Researcher: The target is a YceI family protein from Comamonadaceae: MTQTLALLSAAALGCSLAPAAWAQQNLLAQHSRIEFTFEQLGVPVTGHFKAFEGEIALKLDELPASRLRLDVDTGSATLGDAQTDAELRKAAWFDTAAFPKARFALDKLQATGKNEYQAHGTLTIKNISHPVQAPVRLEAANGHAMARGSFTIERLSYQVGSGEWSDTSVVANPVRVQFQLAIEGLNPAQ

The starting design is a 64-residue minibinder: SEEEEKKEAYIDMLNWLITFLEKLIKRLKKLMEDGDGNSEEIEKRIKHIEKVIKKIEEILEFLQ

Modelled complex:
């Protein structure tokens, strides 16, 4: 199966290229959401990323052949306030000038039930990589599939929130990531 | 000095947190006004945040 980015790249480069397969999968970013939740002095705070893109080739009938890569624009992180958002772009946080993208790359997808999976992947932030796992549920939606799940990371293992911000009594180390990914061309089992 | 720079950075962080938490209270009050979510839970969150802000203000008072 072809990937959305590969098809767009081929179309931009060659004009005459036709997709090799009919089943194309596209991440519909406008119908998708990636949220993160952490605690400041015991107060839960939730933000999200405004911009991300993905290359998706999920094969639900042949899971080991499934591929997925998400690139998240770290400069698009928002807590709903321009001053706070600017802080997140600084070197102590995402350091977006040096590391404009965070990446999730799927390593393995295992079925755990009907339209339920355990995703194993590698998350890279600030050029630091760690394995992550998430339960994922697929649901049919009008014109696409919705993939929903969550996982927790330790922000300091990625050096996110360094210096005075590394005080975990002020900003907690665990960060919950919750995602809803709208994927065109993916058909969950009925 | 290095000690004075670290103290100033910590004070700046605490002031930043107060401003952020005050803005968070405003957003939570708007959610209650719009009838979005559980008002009782939102009020508990606001009161908790107000207590946290007061604690930060006390720490700032001692740091001078």
């Amino acid at each position: 199966m072809t990937q959305t980015l590969a098809l767009l790249s081929a179309a931009a480069l060659g004009c005459s290229l036709a997709p090799a397969a009919w089943a194309q999968q596209n991440l519909l970013a406008q119908h998708s959401r990636i949220e993160f939740t952490f605690e400041q002095l015991g107060v839960p705070v939730t933000g999200h990323f405004k911009a991300f893109e993905g290359e998706i080739a999920l094969k639900l009938d042949e899971l080991p052949a499934s591929r997925l890569r998400l690139d998240v624009d770290t400069g698009s992180a928002t807590l709903g306030d321009a001053q706070t958002d600017a802080e997140l772009r600084k070197a102590a946080w995402f350091d977006t000038a040096a590391f404009p993208k965070a990446r999730f790359a799927l390593d393995k997808l295992q079925a755990t039930g009907k339209n339920e999976y355990q995703a194993h992947g590698t998350l890279t932030i600030k050029n630091i990589s760690h394995p992550v796992q998430a339960p994922v549920r697929l649901e049919a939606a009008n014109g696409h599939a919705m993939a929903r799940g969550s996982f927790t990371i330790e922000r300091l293992s990625y050096q996110v929130g360094s210096g005075e911000w590394s005080d975990t009594s002020v900003v907690a180390n665990p960060v919950r990531v919750q995602f809803q990914l709208a994927i065109e061309g993916l058909n969950p089992a009925q | 000095s290095e000690e004075e720079e670290k103290k100033e950075a910590y004070i700046d962080m605490l002031n930043w947190l107060i401003t952020f938490l005050e803005k968070l209270i405003k957003r939570l009050k708007k959610l209650m006004e719009d009838g979005d979510g559980n008002s009782e839970e939102i009020e508990k969150r606001i009161k908790h945040i107000e207590k946290v802000i007061k604690k930060i203000e006390e720490i700032l008072e001692f740091l001078q």

How does it sit?

Modeller: Every structure and binding outcome here is computed rather than measured. Along the binder's first helix, Ala9, Met13, Trp16 and Leu17 cover the area around target Glu164 and Trp165, while Phe20 rests against target Gln40, Val45, Leu79 and Thr84. From the second helix, Ile49 meets target Val43, and Val52 and Ile56 meet target Leu41.

Researcher: What happens with glutamate in place of Arg27, on the binder's first helix?

Modeller: Predicted affinity falls. Arg27 hydrogen-bonds to the backbone of target Leu79, and the variant has no reliable placement. Glutamate cannot serve as a donor the way arginine does, which may explain it.

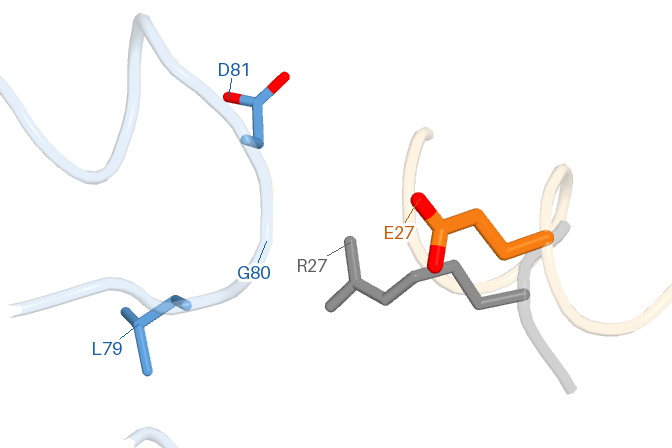
Glutamate in place of Arg27, with the old side chain gray, the new one orange, and target Leu79, Gly80 and Asp81 blue. Only one of the repeated predictions is pictured each time, with dashes for its possible hydrogen bonds; the description keeps to bonds found in a majority of the models.

Researcher: And leucine in place of both Lys6 and Arg27, phenylalanine in place of Tyr10, and methionine in place of Leu24?

Modeller: Together they lower predicted affinity. Of these first-helix residues, only Arg27 does more than graze the target. Losing its backbone bond could matter, but the variant's pose is uncertain and no substitution is isolated.

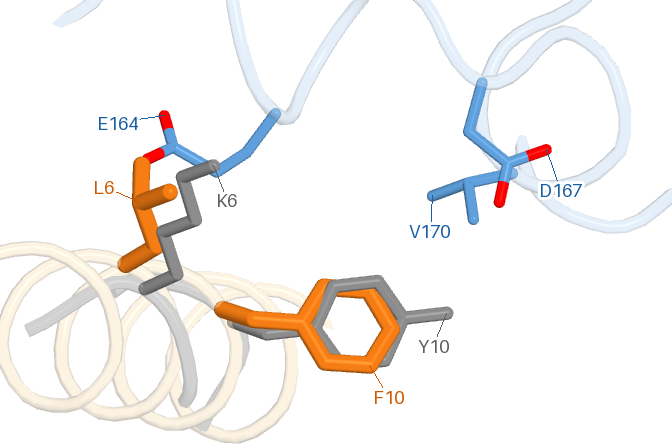
Phenylalanine in place of Tyr10 and leucine in place of Lys6, near target Glu164, Asp167 and Val170.

Researcher: What about glutamate in place of Ala9, histidine in place of Thr19, asparagine in place of Lys23, and serine in place of His48?

Modeller: Modelled affinity falls, and no dependable pose emerges. Binder Thr19 and His48 only brush the target, but Lys23 forms a salt bridge with target Asp81. Removing that charge and putting an acid beside target Glu164 may both hurt.

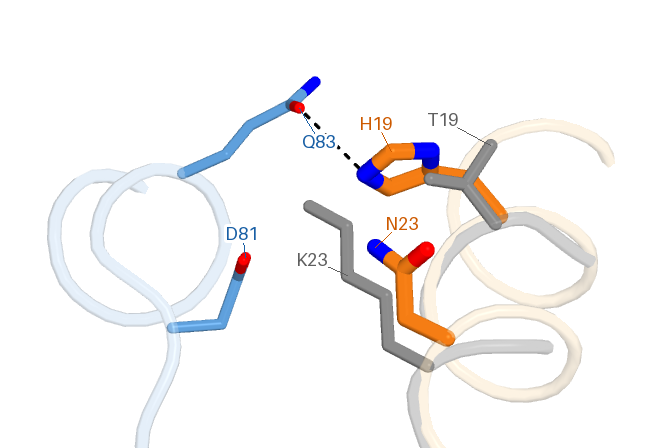
Asparagine in place of Lys23 and histidine in place of Thr19, near target Asp81 and Gln83.

Researcher: Lysine in place of Leu21, on the first helix?

Modeller: Predicted affinity rises, and this variant becomes the baseline. Leucine lies against target Val43; lysine keeps that contact and also packs against and hydrogen-bonds to target Gln40. A hydrocarbon stem with a polar tip seems to suit this mixed surface. Binder His48 also gains a hydrogen bond to the backbone of target Gly42, and binder Val52 reaches target Val43.

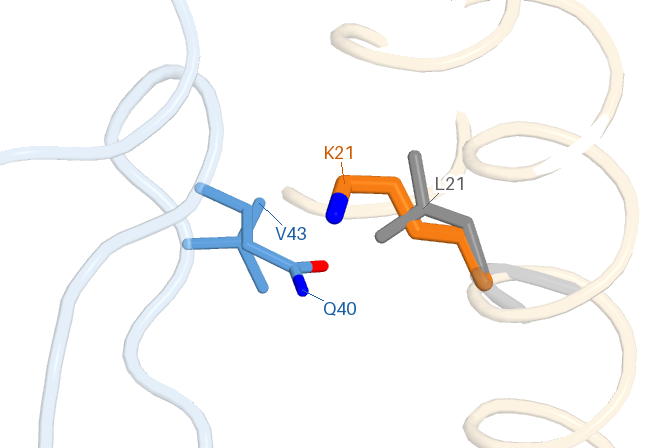
Lysine in place of Leu21, beside target Gln40 and Val43.

Researcher: How does glutamine in place of Tyr10 fare?

Modeller: Computed affinity falls sharply. In this baseline, Tyr10 hydrogen-bonds to Asp167 in a target loop. Glutamine can form such bonds but perhaps lacks the reach, and the variant cannot be placed with confidence.

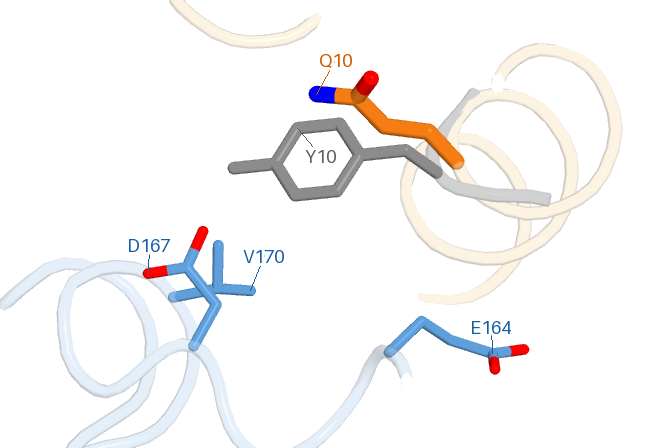
Glutamine in place of Tyr10, near target Glu164, Asp167 and Val170.

Researcher: And tryptophan in place of Tyr10?

Modeller: There is a large fall in predicted affinity, with no trustworthy pose. Tryptophan has no hydroxyl to offer target Asp167, so an aromatic ring alone appears insufficient.

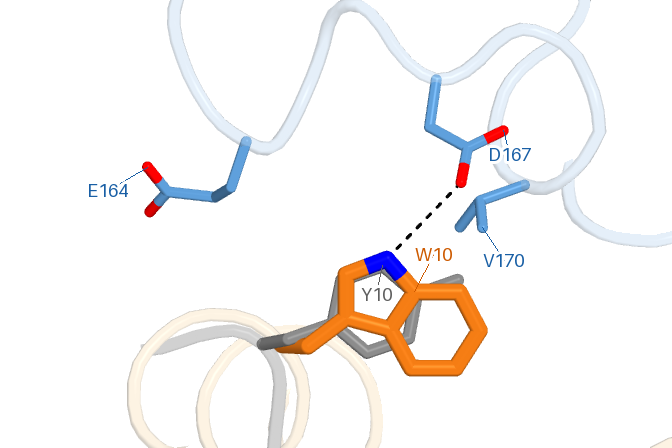
Tryptophan in place of Tyr10, near target Glu164, Asp167 and Val170.

Researcher: On the second helix, what does tyrosine in place of Arg45 do?

Modeller: It raises predicted affinity and joins Lys21 in the baseline. Arginine makes no lasting contact, whereas tyrosine lies against target Val43 and Pro44 and hydrogen-bonds to the proline's backbone. Its ring and hydroxyl plausibly match this strand's nonpolar side chains and available backbone.

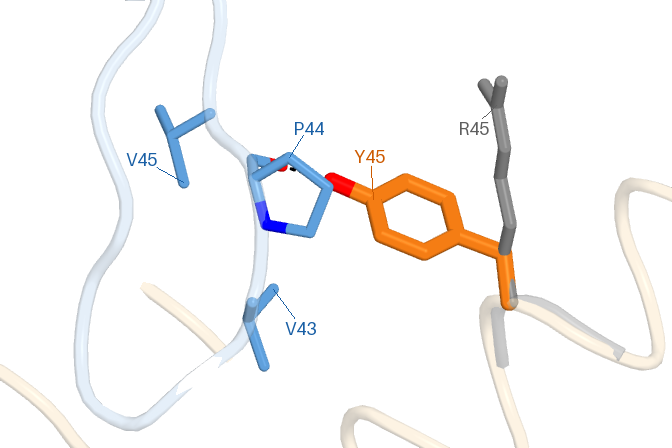
Tyrosine in place of Arg45, beside target Val43, Pro44 and Val45.

Researcher: Lysine in place of Tyr10?

Modeller: Predicted affinity falls steeply. Tyrosine packs against target Glu164 and bonds to target Asp167, while lysine holds no stable contact. Opposite charge on a flexible chain apparently cannot replace a hydroxyl held by a rigid ring.

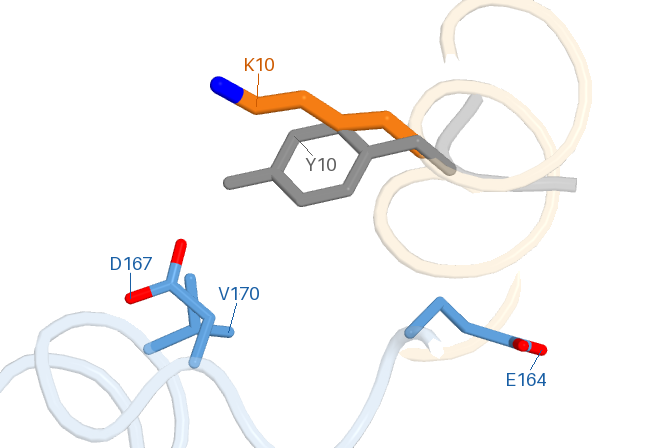
Lysine in place of Tyr10, near target Glu164, Asp167 and Val170.

Researcher: Arginine in place of Ala9?

Modeller: Predicted affinity is about level, so the baseline keeps alanine. Both touch target Glu164, and arginine adds a salt bridge. The cost of stripping water from the charges may offset that attraction.

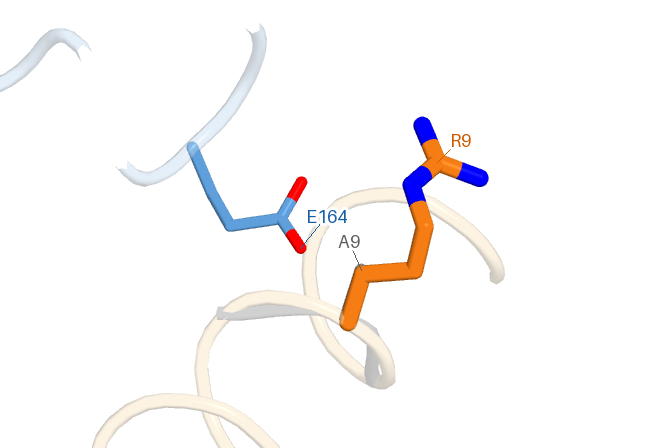
Arginine in place of Ala9, beside target Glu164.

Researcher: What of lysine in place of Tyr10, leucine in place of Lys23, and arginine in place of both Met13 and Tyr45?

Modeller: Modelled affinity falls a long way, leaving the pose unresolved. The variant gives up Met13's packing against target Glu164, Trp165 and Val170, Lys23's bonds to target Asp81 and Gln83, and Tyr45's hold on the strand. Lys10 is very damaging alone, so the others' share is unclear.

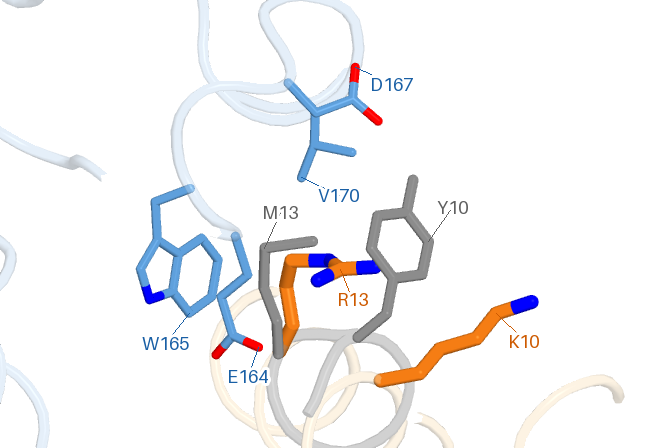
Arginine in place of Met13 and lysine in place of Tyr10, near target Glu164, Trp165, Asp167 and Val170.

Researcher: And arginine in place of Lys6, tryptophan in place of Tyr10, glutamine in place of Trp16, and valine in place of Ile49?

Modeller: Predicted affinity falls heavily, and the placement is doubtful. Binder Trp16 covers target Thr84, Glu87 and Trp165, and binder Ile49 meets target Val43. Smaller side chains may pack less well there, though Trp10 alone could account for the fall.

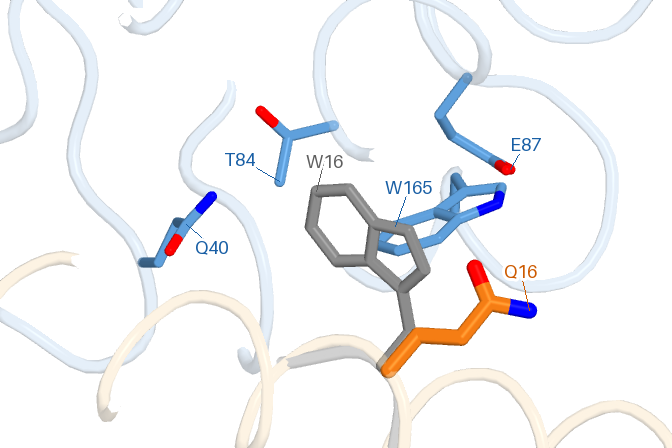
Glutamine in place of Trp16, overlaid on the earlier design's pose, near target Gln40, Thr84, Glu87 and Trp165.

Researcher: How about aspartate in place of Glu4, arginine in place of Ala9, phenylalanine in place of Trp16, and alanine in place of Ser39?

Modeller: Computed affinity rises, and all four enter the baseline. Phe16 keeps tryptophan's partners and adds target Gln83, while Arg9 forms its salt bridge with target Glu164. Binder positions 4 and 39 have no persistent contact before or after. The smaller ring may fit the target helix better, but its effect is not isolated, and Arg9 alone changes little.

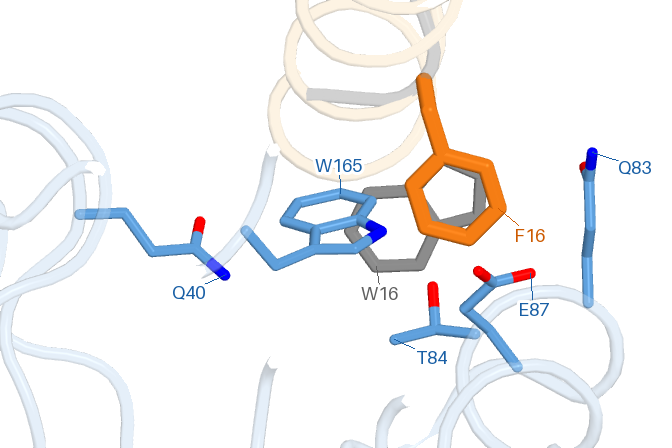
Phenylalanine in place of Trp16, among target Gln40, Gln83, Thr84, Glu87 and Trp165.

Researcher: Glutamate in place of Asn15, on the first helix?

Modeller: Predicted affinity is essentially unchanged, and asparagine stays. Neither side chain engages the target consistently, which probably explains the tolerance.

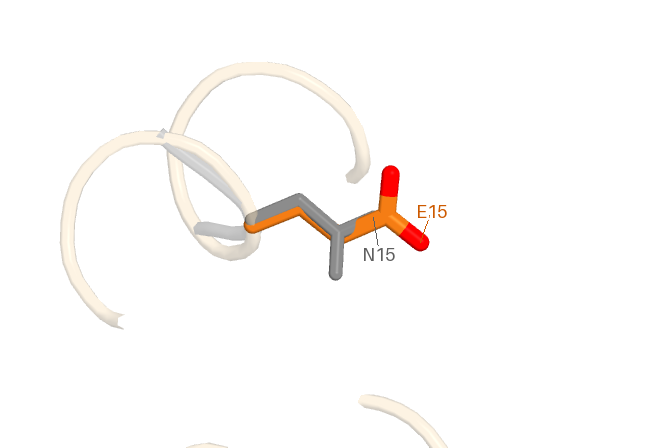
Glutamate in place of Asn15, with no target residue close enough to draw.

Researcher: Threonine in place of Leu17?

Modeller: That brings a steep fall in predicted affinity. Leucine nestles against target Gln40 and Trp165, whereas the variant finds no convincing pose. Threonine is shorter, more polar and less favorable in helices, any of which could contribute.

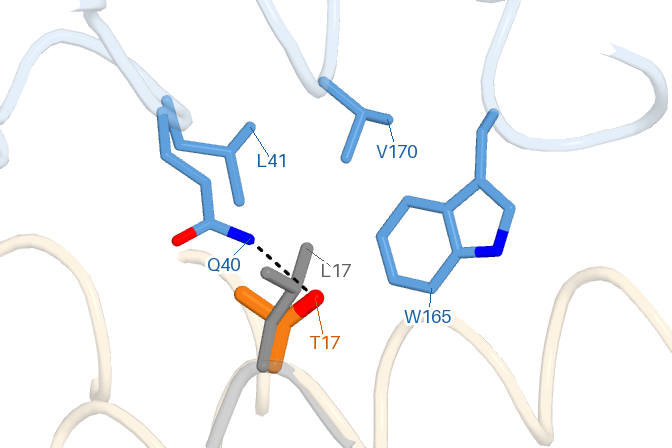
Threonine in place of Leu17, near target Gln40, Leu41, Trp165 and Val170.

Researcher: What does histidine in place of Phe16 give?

Modeller: Modelled affinity falls. Histidine still touches target Gln83, Thr84 and Trp165, even hydrogen-bonding to the threonine, but loses target Glu87. Binder Lys23 also stops packing against target Asp81. The new bond seemingly cannot repay the loss of a more hydrophobic ring.

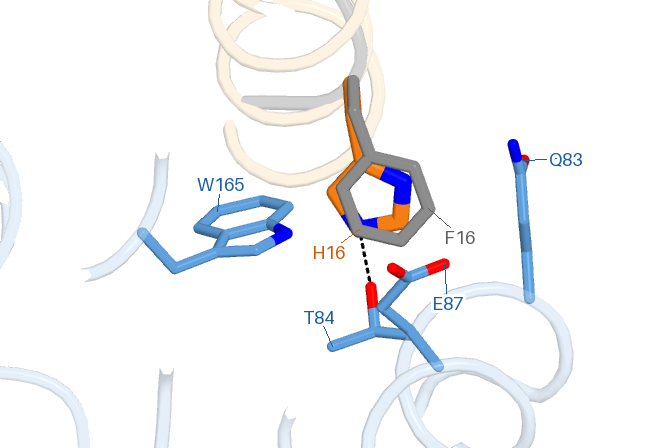
Histidine in place of Phe16, among target Gln83, Thr84, Glu87 and Trp165.

Researcher: And methionine in place of Phe20?

Modeller: Predicted affinity falls sharply. Methionine retains target Gln40, Val45 and Thr84 but misses Leu79, and binder Phe16 loses contact with target Thr84. The broad ring likely both fills this site and supports its neighbor.

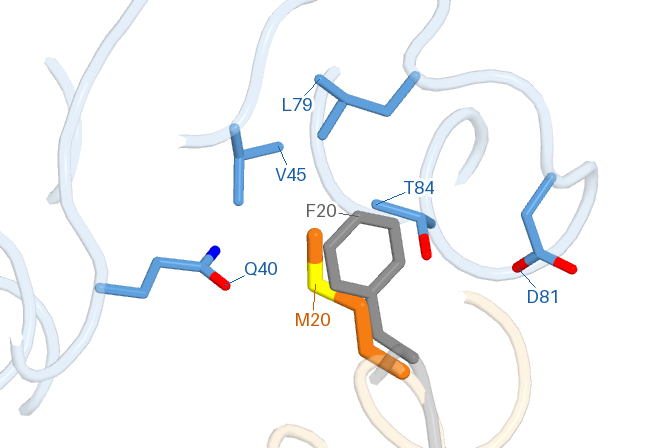
Methionine in place of Phe20, among target Gln40, Val45, Leu79, Asp81 and Thr84.

Researcher: Which design comes out best?

Modeller: The baseline carrying Asp4, Arg9, Phe16, Lys21, Ala39 and Tyr45, whose interface is confidently modelled and whose predicted affinity is far above the start's: SEEDEKKERYIDMLNFLITFKEKLIKRLKKLMEDGDGNAEEIEKYIKHIEKVIKKIEEILEFLQ

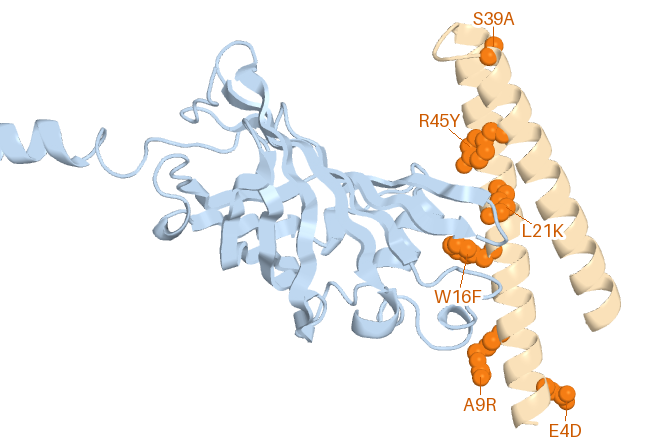
The whole final complex, with the target pale blue, the binder pale orange, and side chains that differ from the start as orange spheres.

Researcher: So what does this target want from a binder?

Modeller: The predictions favor a hydrophobic first-helix face of Met13, Phe16, Leu17 and Phe20, spanning target Trp165, Gln40 and Thr84. Around it they favor well-placed hydrogen-bond donors: Tyr10 for target Asp167, Lys21 for target Gln40, and Arg27 for the backbone of target Leu79 and Gly80. Binder Lys23 pairs with target Asp81, though neither it nor Met13 is varied alone. On the second helix, they favor tyrosine at position 45 against target Val43 and Pro44, with nonpolar Val52 and Ile56 covering target Leu41.

They argue against replacing binder Tyr10, putting smaller polar residues at 16 or 17, removing the ring at 20, or reversing the charge at 27. An added salt bridge or hydrogen bond need not raise predicted affinity; the single substitutions that do raise it add packing and a hydrogen bond together.